# Reading a Helix-and-Strand Epitope: A Nanobody Against a Xenorhabdus Immunity Protein

The target is an immunity protein from Xenorhabdus, a member of a class of proteins that protect bacteria from toxins. The site studied here poses a mixed chemical problem. Its helices present a largely greasy, aromatic surface: Y26, L47, Y50, M51 and F54, with the polar Q55 at its side. Next to this lie a strand carrying Q61 and loops carrying R57, G63 and the positively charged K64. A binder must therefore bury hydrophobic side chains against one part while satisfying polar groups and charge on the other.

The structures and binding outcomes described here all come from computational prediction, and none has been measured.

The binder is a nanobody, numbered sequentially along its chain rather than by an antibody scheme. Its three binding loops are called CDR1, CDR2 and CDR3. Each trial applies its substitutions to the parent, meaning the best design so far.

Target sequence: MSYIKKMIENESIEDTLMYLSLKKSYQTIDLLYVQYRFEAIAEGILLNTYMKLFQERKLIQNGKKVIKGPNWEEPDFIKINKYNID

Starting binder sequence: DVQLVESGGGLVNPGGSLRLSCAASGRTSGIFAMGWFRQAPGKEREFVVAIFIGDGTLDAVSLEGRFTISRDNAKNTVYLQINSLRPEDTAVYYCASAPFPKGLDFDDPSNYDYWGQGTLVTVSS

The two are predicted to dock like this:
């Protein structure tokens, strides 16, 4: 999906995870980063950022779903509709 | 390189309550999820409840909310509060941990890398 590739390549890992984790499993996101931005996998940057978002209550595991936590903040690329996501 | 030790099992009367503890040690800073499973004699290991980093939970629907998980991060300890105990709750209760999100199904024991030795809960009939 072309906008996902551009998002992964161009946006912060934190903002990308706040959007994609509501829609995709971590395993799927990890595979996308392996494909489009491998340096985020190296040194554990993607996983560490993911864990931090849960620690900071920006994401919450609710049952089998990841949902917005009380500290979730809408990424700027969503606010301005940078990728025309509908 | 995570060690888990359960405690708090014992004999209880039907309708009673019990609190189990699971103390984690070793490389605990990387734990994504902690779960409770149980195994009754002659049965398969069954999911009870899990708690995630950030304190989200997953409960087994069939257990009707009688099982409540909580965590004390300062002690690296997870608790299982069991209320309204029934004879069918008799089982060895196991604590398990997952160091990162392997999949969507945290009710599946294969997603947990580290396991305690278990603590026996017996509910008199």
């Amino acid at each position: 999906m072309s906008y996902i590739k551009k998002m992964i390549e161009n946006e912060s890992i934190e903002d990308t995870l706040m959007y994609l984790s509501l829609k995709k499993s971590y395993q799927t996101i990890d595979l996308l980063y392996v494909q489009y931005r491998f340096e985020a996998i190296a040194e554990g940057i993607l996983l560490n950022t993911y864990m931090k978002l849960f620690q900071e209550r920006k994401l919450i595991q609710n049952g089998k779903k990841v949902i917005k936590g009380p500290n979730w903040e809408e990424p700027d690329f969503i606010k301005i509709n940078k990728y025309n996501i509908d | 390189d995570v060690q888990l030790v359960e405690s708090g099992g014992g004999l209880v009367n039907p309708g009673g309550s019990l609190r189990l503890s699971c103390a984690a040690s070793g490389r605990t800073s990387g734990i994504f999820a902690m779960g409770w499973f149980r195994q009754a004699p002659g049965k398969e290991r069954e999911f009870v409840v899990a708690i995630f980093i950030g304190d989200g939970t997953l409960d087994a629907v069939s257990l009707e909310g009688r099982f409540t998980i909580s965590r004390d991060n300062a002690k690296n300890t997870v608790y299982l509060q069991i209320n309204s105990l029934r004879p069918e709750d008799t089982a060895v209760y196991y604590c398990a941990s997952a160091p990162f999100p392997k999949g969507l199904d945290f009710d599946d024991p294969s997603n947990y890398d580290y396991w305690g030795q278990g603590t026996l809960v017996t509910v008199s009939s």

In the starting model, binder F32 in CDR1 rests against target Y50, M51 and F54. In CDR2, I53 covers M51, F54 and Q55, F52 meets Q61, and L58 lies on G63 and K64. The backbones of G54 and T57 add hydrogen bonds, G54 to R57 and T57 to Q61 and G63. In CDR3, F100 touches L47, P101 sits on Y26 and Y50, and D105 and D107 both form salt bridges with K64.

## Trial 1: F100->Y with D105->I

With F100->Y and D105->I in place, the binder appears to underperform the parent, which is retained. Y100 keeps the CDR3 contact with target L47 and adds Y26, while P101 also reaches L47. On the other side, D105 gives up its salt bridge with K64, and I105 finds no stable partner. T57 also loses its backbone hydrogen bond with Q61. A likely reason is that a neutral isoleucine cannot pair with the lysine's charge, though the two changes were not separated.

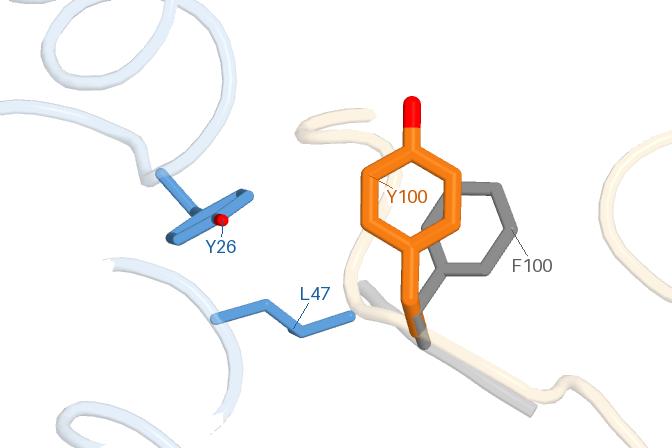
Close-up of F100->Y beside target residues Y26 and L47, with the old side chain gray, the new one orange and the target blue. These views use one predicted model apiece and draw its polar contacts as dashes; a bond that most other predictions lack is treated as absent in the text.

## Trial 2: F32->L with L58->F

Predicted engagement of the target by the F32->L, L58->F variant wanes severely, so the parent is unchanged. In the parent, F32 lies against target Y50, M51 and F54, while L58 in CDR2 covers G63 and K64. The variant has no reliable predicted placement, so its new contacts cannot be read. Leucine is still greasy but lacks an aromatic ring, which may suit the Y50 and F54 surface less well. The change at 58 could equally be responsible.

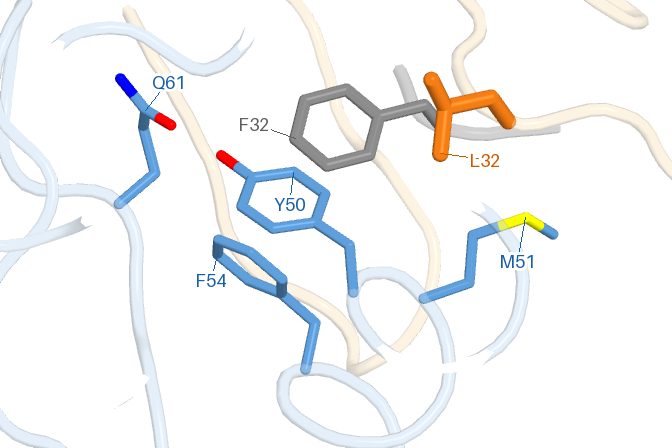
Close-up of F32->L near target residues Y50, M51, F54 and Q61.

## Trial 3: I53->Y with P101->F

For the binder in complex with the target, the I53->Y, P101->F variant is predicted to be a strongly affinity-reducing change, and it is not carried forward. I53 in CDR2 normally nestles against target M51, F54 and Q55, and P101 in CDR3 against Y26 and Y50. Both replacements are larger and aromatic, and the model no longer settles on a trustworthy arrangement. Excess bulk is a plausible cause, but the pair does not show which position matters more.

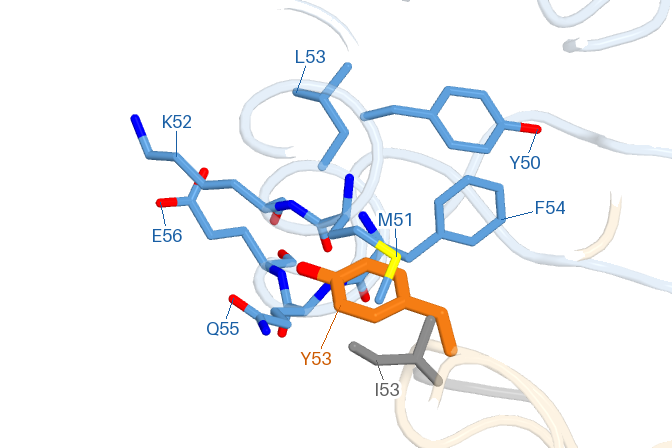
Close-up of I53->Y, laid onto the earlier design's pose, near target residues M51, F54 and Q55.

## Trial 4: G54->Q with G56->N

If G54->Q and G56->N are introduced, the predicted verdict for binding is marked impairment, and the parent stands. Both residues are in CDR2. The backbone of G54 hydrogen-bonds to target R57, whereas G56 only grazes I60 and Q61. The modelled complex becomes too uncertain to assign replacement contacts. Glycine has no side chain, so a plausible reading is that two longer polar ones crowd a close approach. The trial cannot divide the blame.

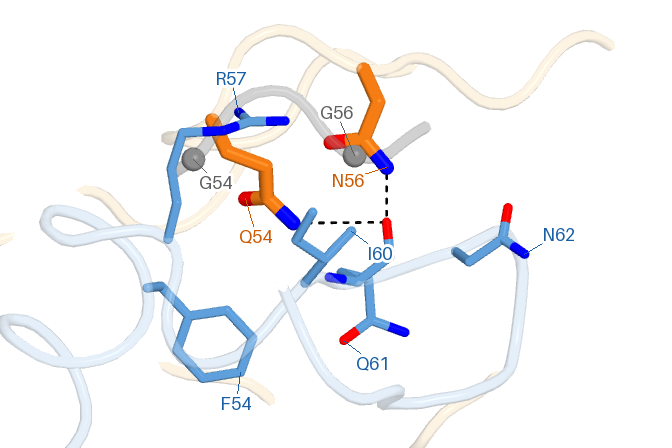
Close-up of G54->Q and G56->N near target residues F54, R57, I60, Q61 and N62.

## Trial 5: P101->F with G103->I

With P101->F and G103->I in place, the binder appears to underperform the parent, which remains the reference. P101 normally sits on target Y26 and Y50, while G103, also in CDR3, makes only marginal contact with Q27. The prediction gives no dependable position for either new side chain. Phenylalanine is bulkier than the compact proline and may fit poorly between the tyrosines. Isoleucine at 103 is an untested alternative explanation.

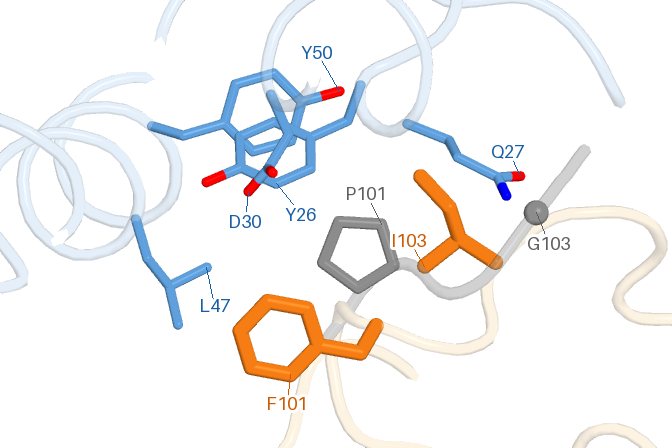
Close-up of P101->F and G103->I near target residues Y26, Q27, D30, L47 and Y50.

## Trial 6: G30->Y with D55->A

Predicted engagement of the target by the G30->Y, D55->A variant wanes sharply, and the parent is kept. Neither original residue is a major contact: G30 in CDR1 brushes M51, and D55 in CDR2 brushes R57. Even so, the altered complex has no well-defined predicted pose. Alanine removes a negative charge near the positive R57, which may contribute, but the added tyrosine could matter as much. The slight original contacts alone do not explain so large a loss.

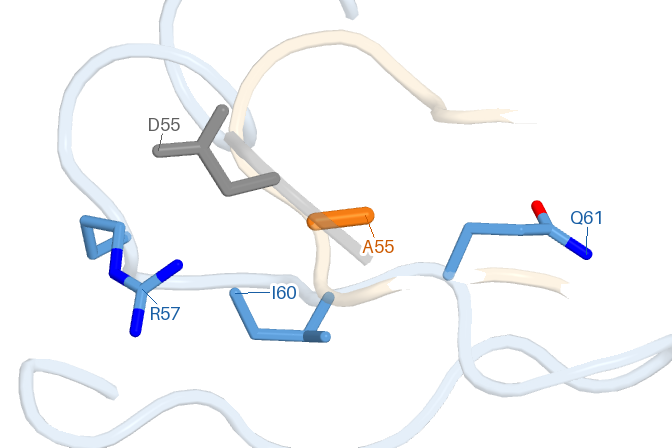
Close-up of D55->A, laid onto the earlier design's pose, near target residues R57, I60 and Q61.

## Trial 7: F32->I with F52->G

For the binder in complex with the target, the F32->I, F52->G variant is predicted to be a strongly affinity-reducing change, leaving the parent in place. F32 covers target Y50, M51 and F54, and F52 in CDR2 lies against Q61. Isoleucine keeps some greasy surface but no ring, while glycine removes the second side chain altogether. The likely cost is lost aromatic surface, although the model's unsettled pose prevents tracing it to one residue.

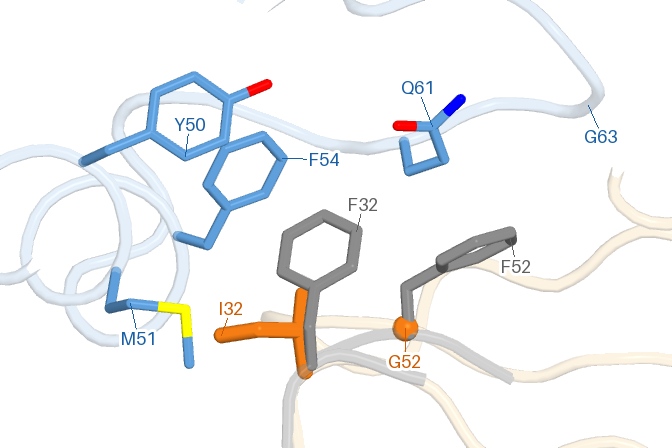
Close-up of F32->I and F52->G, laid onto the earlier design's pose, near target residues Y50, M51, F54, Q61 and G63.

## Trial 8: I53->F

If I53->F is introduced, the predicted verdict for binding is severe impairment, and the parent does not change. This substitution stands alone, so the loss belongs to position 53. I53 rests on target M51, F54 and Q55; with F53, the model offers no firm view of what replaces those contacts. Phenylalanine is just as hydrophobic in character but larger, which suggests that this spot limits size and does not simply reward more greasy surface.

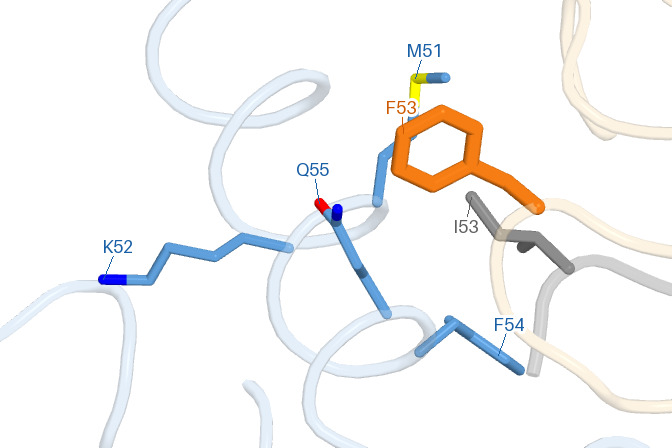
Close-up of I53->F near target residues M51, K52, F54 and Q55.

## Trial 9: F52->Y with L58->V

With F52->Y and L58->V in place, the binder appears to fall far short of the parent, which is retained. F52 meets target Q61, and L58 covers G63 and K64. Tyrosine adds a polar hydroxyl to the first, and valine shortens the second. Reduced reach at 58 is one possible cause, but the predicted pose is too uncertain to confirm it or to clear F52->Y.

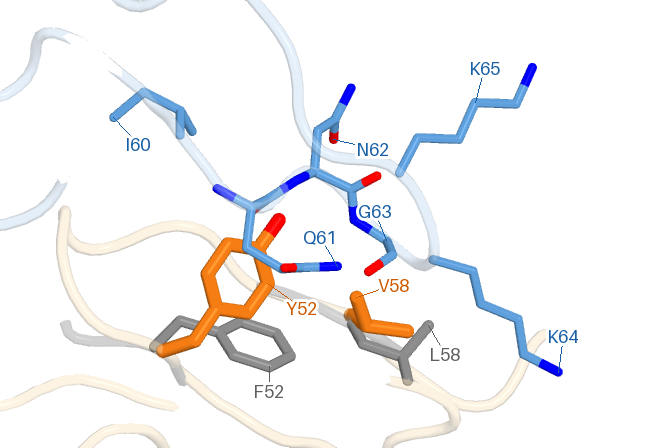
Close-up of F52->Y and L58->V, laid onto the earlier design's pose, near target residues Q61, G63 and K64.

## Trial 10: I53->L with G54->E

Predicted engagement of the target by the I53->L, G54->E variant wanes drastically, so neither substitution is adopted. I53 contacts target M51, F54 and Q55, and the neighboring G54 uses its backbone to hydrogen-bond with R57. Leucine is a modest change in shape; glutamate puts a sizeable charged side chain where there was none. Crowding at 54 is the more natural suspicion, yet the poorly resolved model leaves both substitutions implicated.

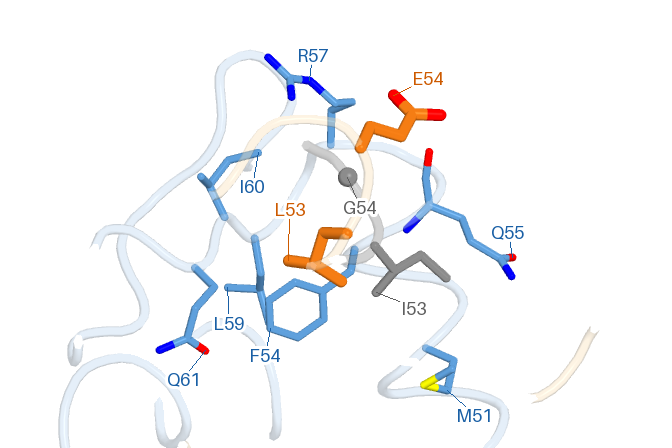
Close-up of I53->L and G54->E, laid onto the earlier design's pose, near target residues M51, F54, Q55 and R57.

## Trial 11: I31->L with L58->I

For the binder in complex with the target, the I31->L, L58->I variant is predicted to be an affinity-reducing change, and the parent carries on. I31 in CDR1 had only skimmed M51, and L31 has no lasting contact. I58 still meets target G63 but no longer K64. Nearby, T57 loses its backbone hydrogen bonds with both Q61 and G63, while P101 gains L47. The weaker hold around G63 and K64 probably outweighs that gain, though the pair remains unseparated.

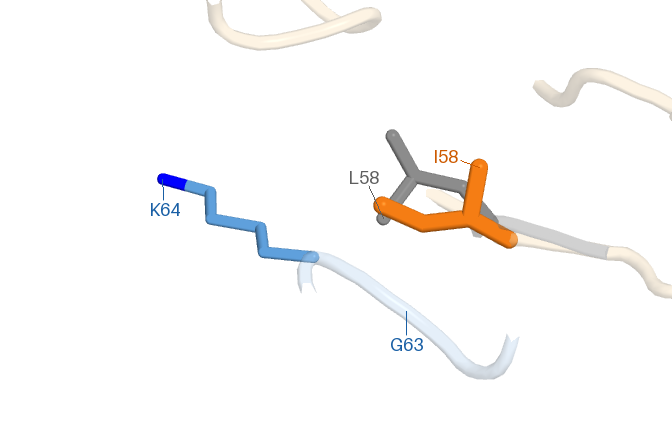
Close-up of L58->I near target residues G63 and K64.

## Trial 12: P99->M with G103->F

If P99->M and G103->F are introduced, the predicted verdict for binding is improvement, and this variant becomes the parent. Both positions are in CDR3. P99 had lightly touched target M51, and M99 has no stable contact. F103 now rests on Q27, which G103 had only grazed, and P101 extends to L47. The added hydrophobic contact may help, but these changes do not reveal how much each substitution contributes.

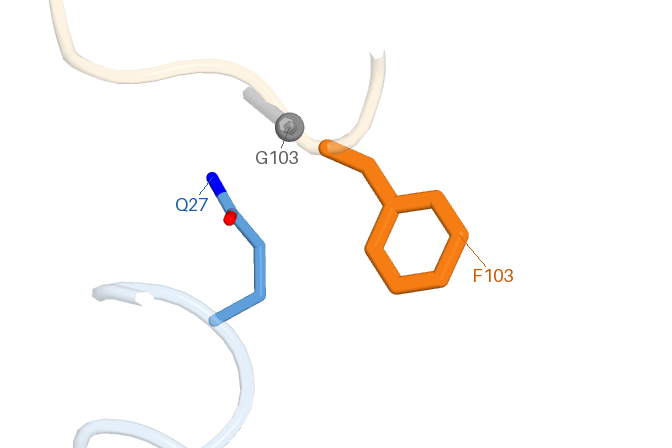
Close-up of G103->F beside target residue Q27.

## Trial 13: G54->S

With G54->S in place, the binder appears to perform far worse than the parent, which stays as it was. Here the change at 54 is isolated. G54 had offered a backbone hydrogen bond to target R57, and the serine variant has no clear predicted pose. Serine is small, so the result suggests that even a modest side chain is poorly tolerated here.

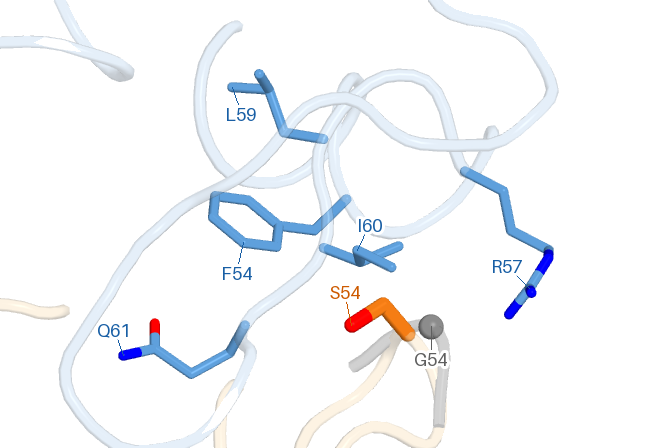
Close-up of G54->S near target residues F54, R57, L59, I60 and Q61.

## Trial 14: I53->L

Predicted engagement of the target by the I53->L variant intensifies, and L53 enters the parent. The leucine meets the same target residues as the isoleucine did: M51, F54 and Q55. The two side chains are equally greasy and similar in size, so the contact list does not explain the gain. Because leucine is accepted here, the earlier failure of I53->L with G54->E points more toward the glutamate, although that pair was tested in a different parent.

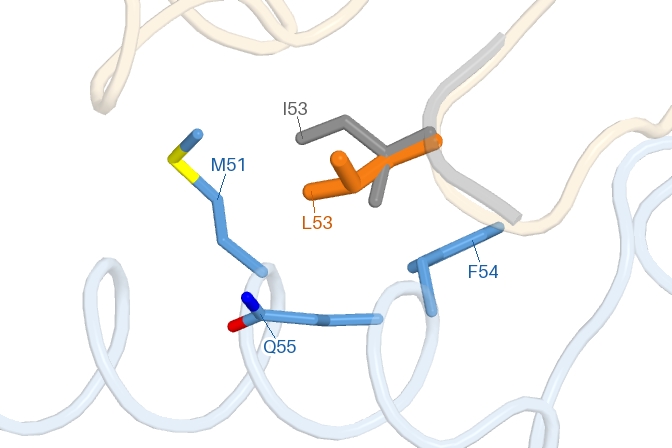
Close-up of I53->L near target residues M51, F54 and Q55.

## Trial 15: F32->M with L53->S

For the binder in complex with the target, the F32->M, L53->S variant is predicted to be a strongly affinity-reducing change, and the parent holds. F32 and L53 together cover target Y50, M51, F54 and Q55. Methionine is flexible and greasy but not aromatic; serine is small and polar. The loss of hydrophobic cover is a reasonable explanation, but no stable pose emerges to show which replacement costs more.

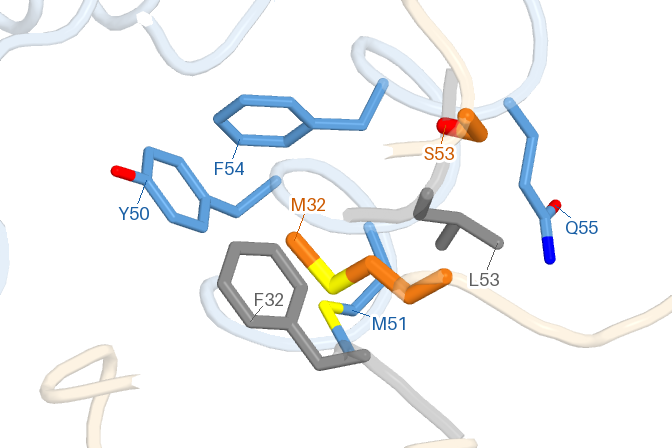
Close-up of F32->M and L53->S near target residues Y50, M51, F54 and Q55.

## Trial 16: L58->P with K102->Y

If L58->P and K102->Y are introduced, the predicted verdict for binding is severe impairment, and the parent is preserved. L58 covers target G63 and K64, while the backbone of K102 in CDR3 hydrogen-bonds to Q27. The variant's arrangement cannot be predicted clearly. Proline is rigid and may disturb the local CDR2 backbone, but K102->Y is not excluded as a cause.

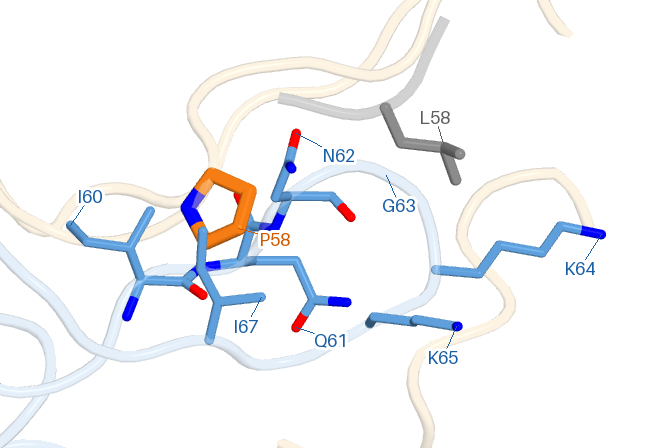
Close-up of L58->P, laid onto the earlier design's pose, near target residues Q61, G63 and K64.

## Trial 17: F103->G

With F103->G in place, the binder appears to match the parent, and F103 is kept. In the current parent, F103 makes only glancing contact with target Q27, and G103 does much the same. The ring probably adds little against this polar residue. The result also suggests that P99->M, rather than G103->F, supplied much of their joint gain, with the caveat that the parent has since acquired L53.

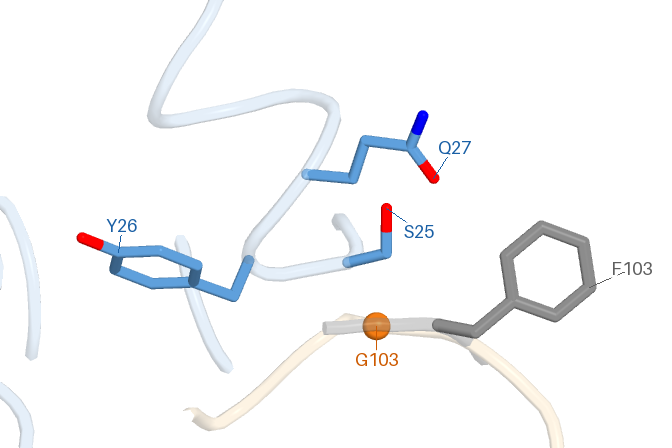
Close-up of F103->G, with the old binder laid onto the new pose, near target residues S25, Y26 and Q27.

## Trial 18: F32->W with M99->F

Predicted engagement of the target by the F32->W, M99->F variant wanes, and the parent is not replaced. W32 still covers target Y50 and F54 but loses M51. Residue 99 has no lasting contact either before or after the change. The missing M51 contact may account for part of the decline, but the role of F99 is not visible in the contacts.

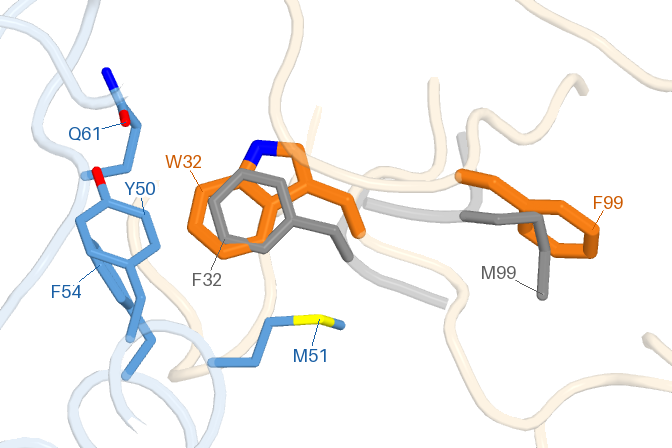
Close-up of F32->W and M99->F near target residues Y50, M51, F54 and Q61.

## Trial 19: F32->W with F103->G

For the binder in complex with the target, the F32->W, F103->G variant is predicted to be an affinity-enhancing change, and it becomes the parent. W32 now covers all three of target Y50, M51 and F54. G103 has no stable contact, but L104 beside it gains Q61 and K64. Since F103->G alone was neutral, the larger aromatic surface of W32 is the likelier source of the gain, though the combination may matter.

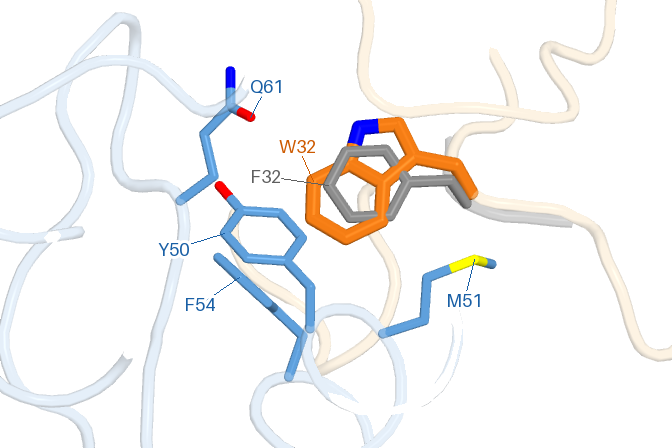
Close-up of F32->W near target residues Y50, M51, F54 and Q61.

## The Final Design

The last parent is the best design overall, and it is predicted to bind far better than the start. It differs at three positions: F32->W, I53->L and P99->M. Position 103 is glycine again.

Final binder sequence: DVQLVESGGGLVNPGGSLRLSCAASGRTSGIWAMGWFRQAPGKEREFVVAIFLGDGTLDAVSLEGRFTISRDNAKNTVYLQINSLRPEDTAVYYCASAMFPKGLDFDDPSNYDYWGQGTLVTVSS

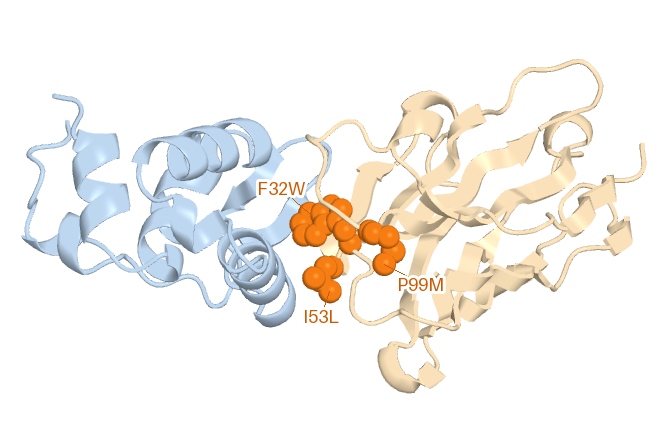
The whole final complex, with the target pale blue, the binder pale orange and the side chains that differ from the start shown as orange spheres.

## What This Target Wants from a Binder

The predictions favor a broad aromatic side chain at binder position 32, set against target Y50, M51 and F54. Tryptophan does best when it reaches all three. Leucine, isoleucine and methionine each appear in failed variants, always alongside another change.

Position 53 favors a medium-sized, branched greasy residue against M51, F54 and Q55. Leucine is preferred to isoleucine, and phenylalanine alone is strongly disfavored. Tyrosine and serine also fail, but only in pairs. Position 54 should stay glycine: serine alone is costly, and glutamine and glutamate fail in combination.

On the polar side, the predictions support keeping L58 over G63 and K64, since phenylalanine, valine, isoleucine and proline all accompany losses, though never alone. F52 against Q61 and P101 against the Y26 and Y50 surface also merit caution, as their replacements were tested only in pairs. D105 and D107 offer negative charge to K64; losing D105 coincides with a weaker prediction, while D107 was never varied.

Some positions work less directly. Methionine at 99 appears favorable without a stable contact of its own, and position 103 tolerates either glycine or phenylalanine. The best-supported strategy is to fill the greasy helix surface without overfilling it, leave G54 bare, and keep acidic residues facing K64.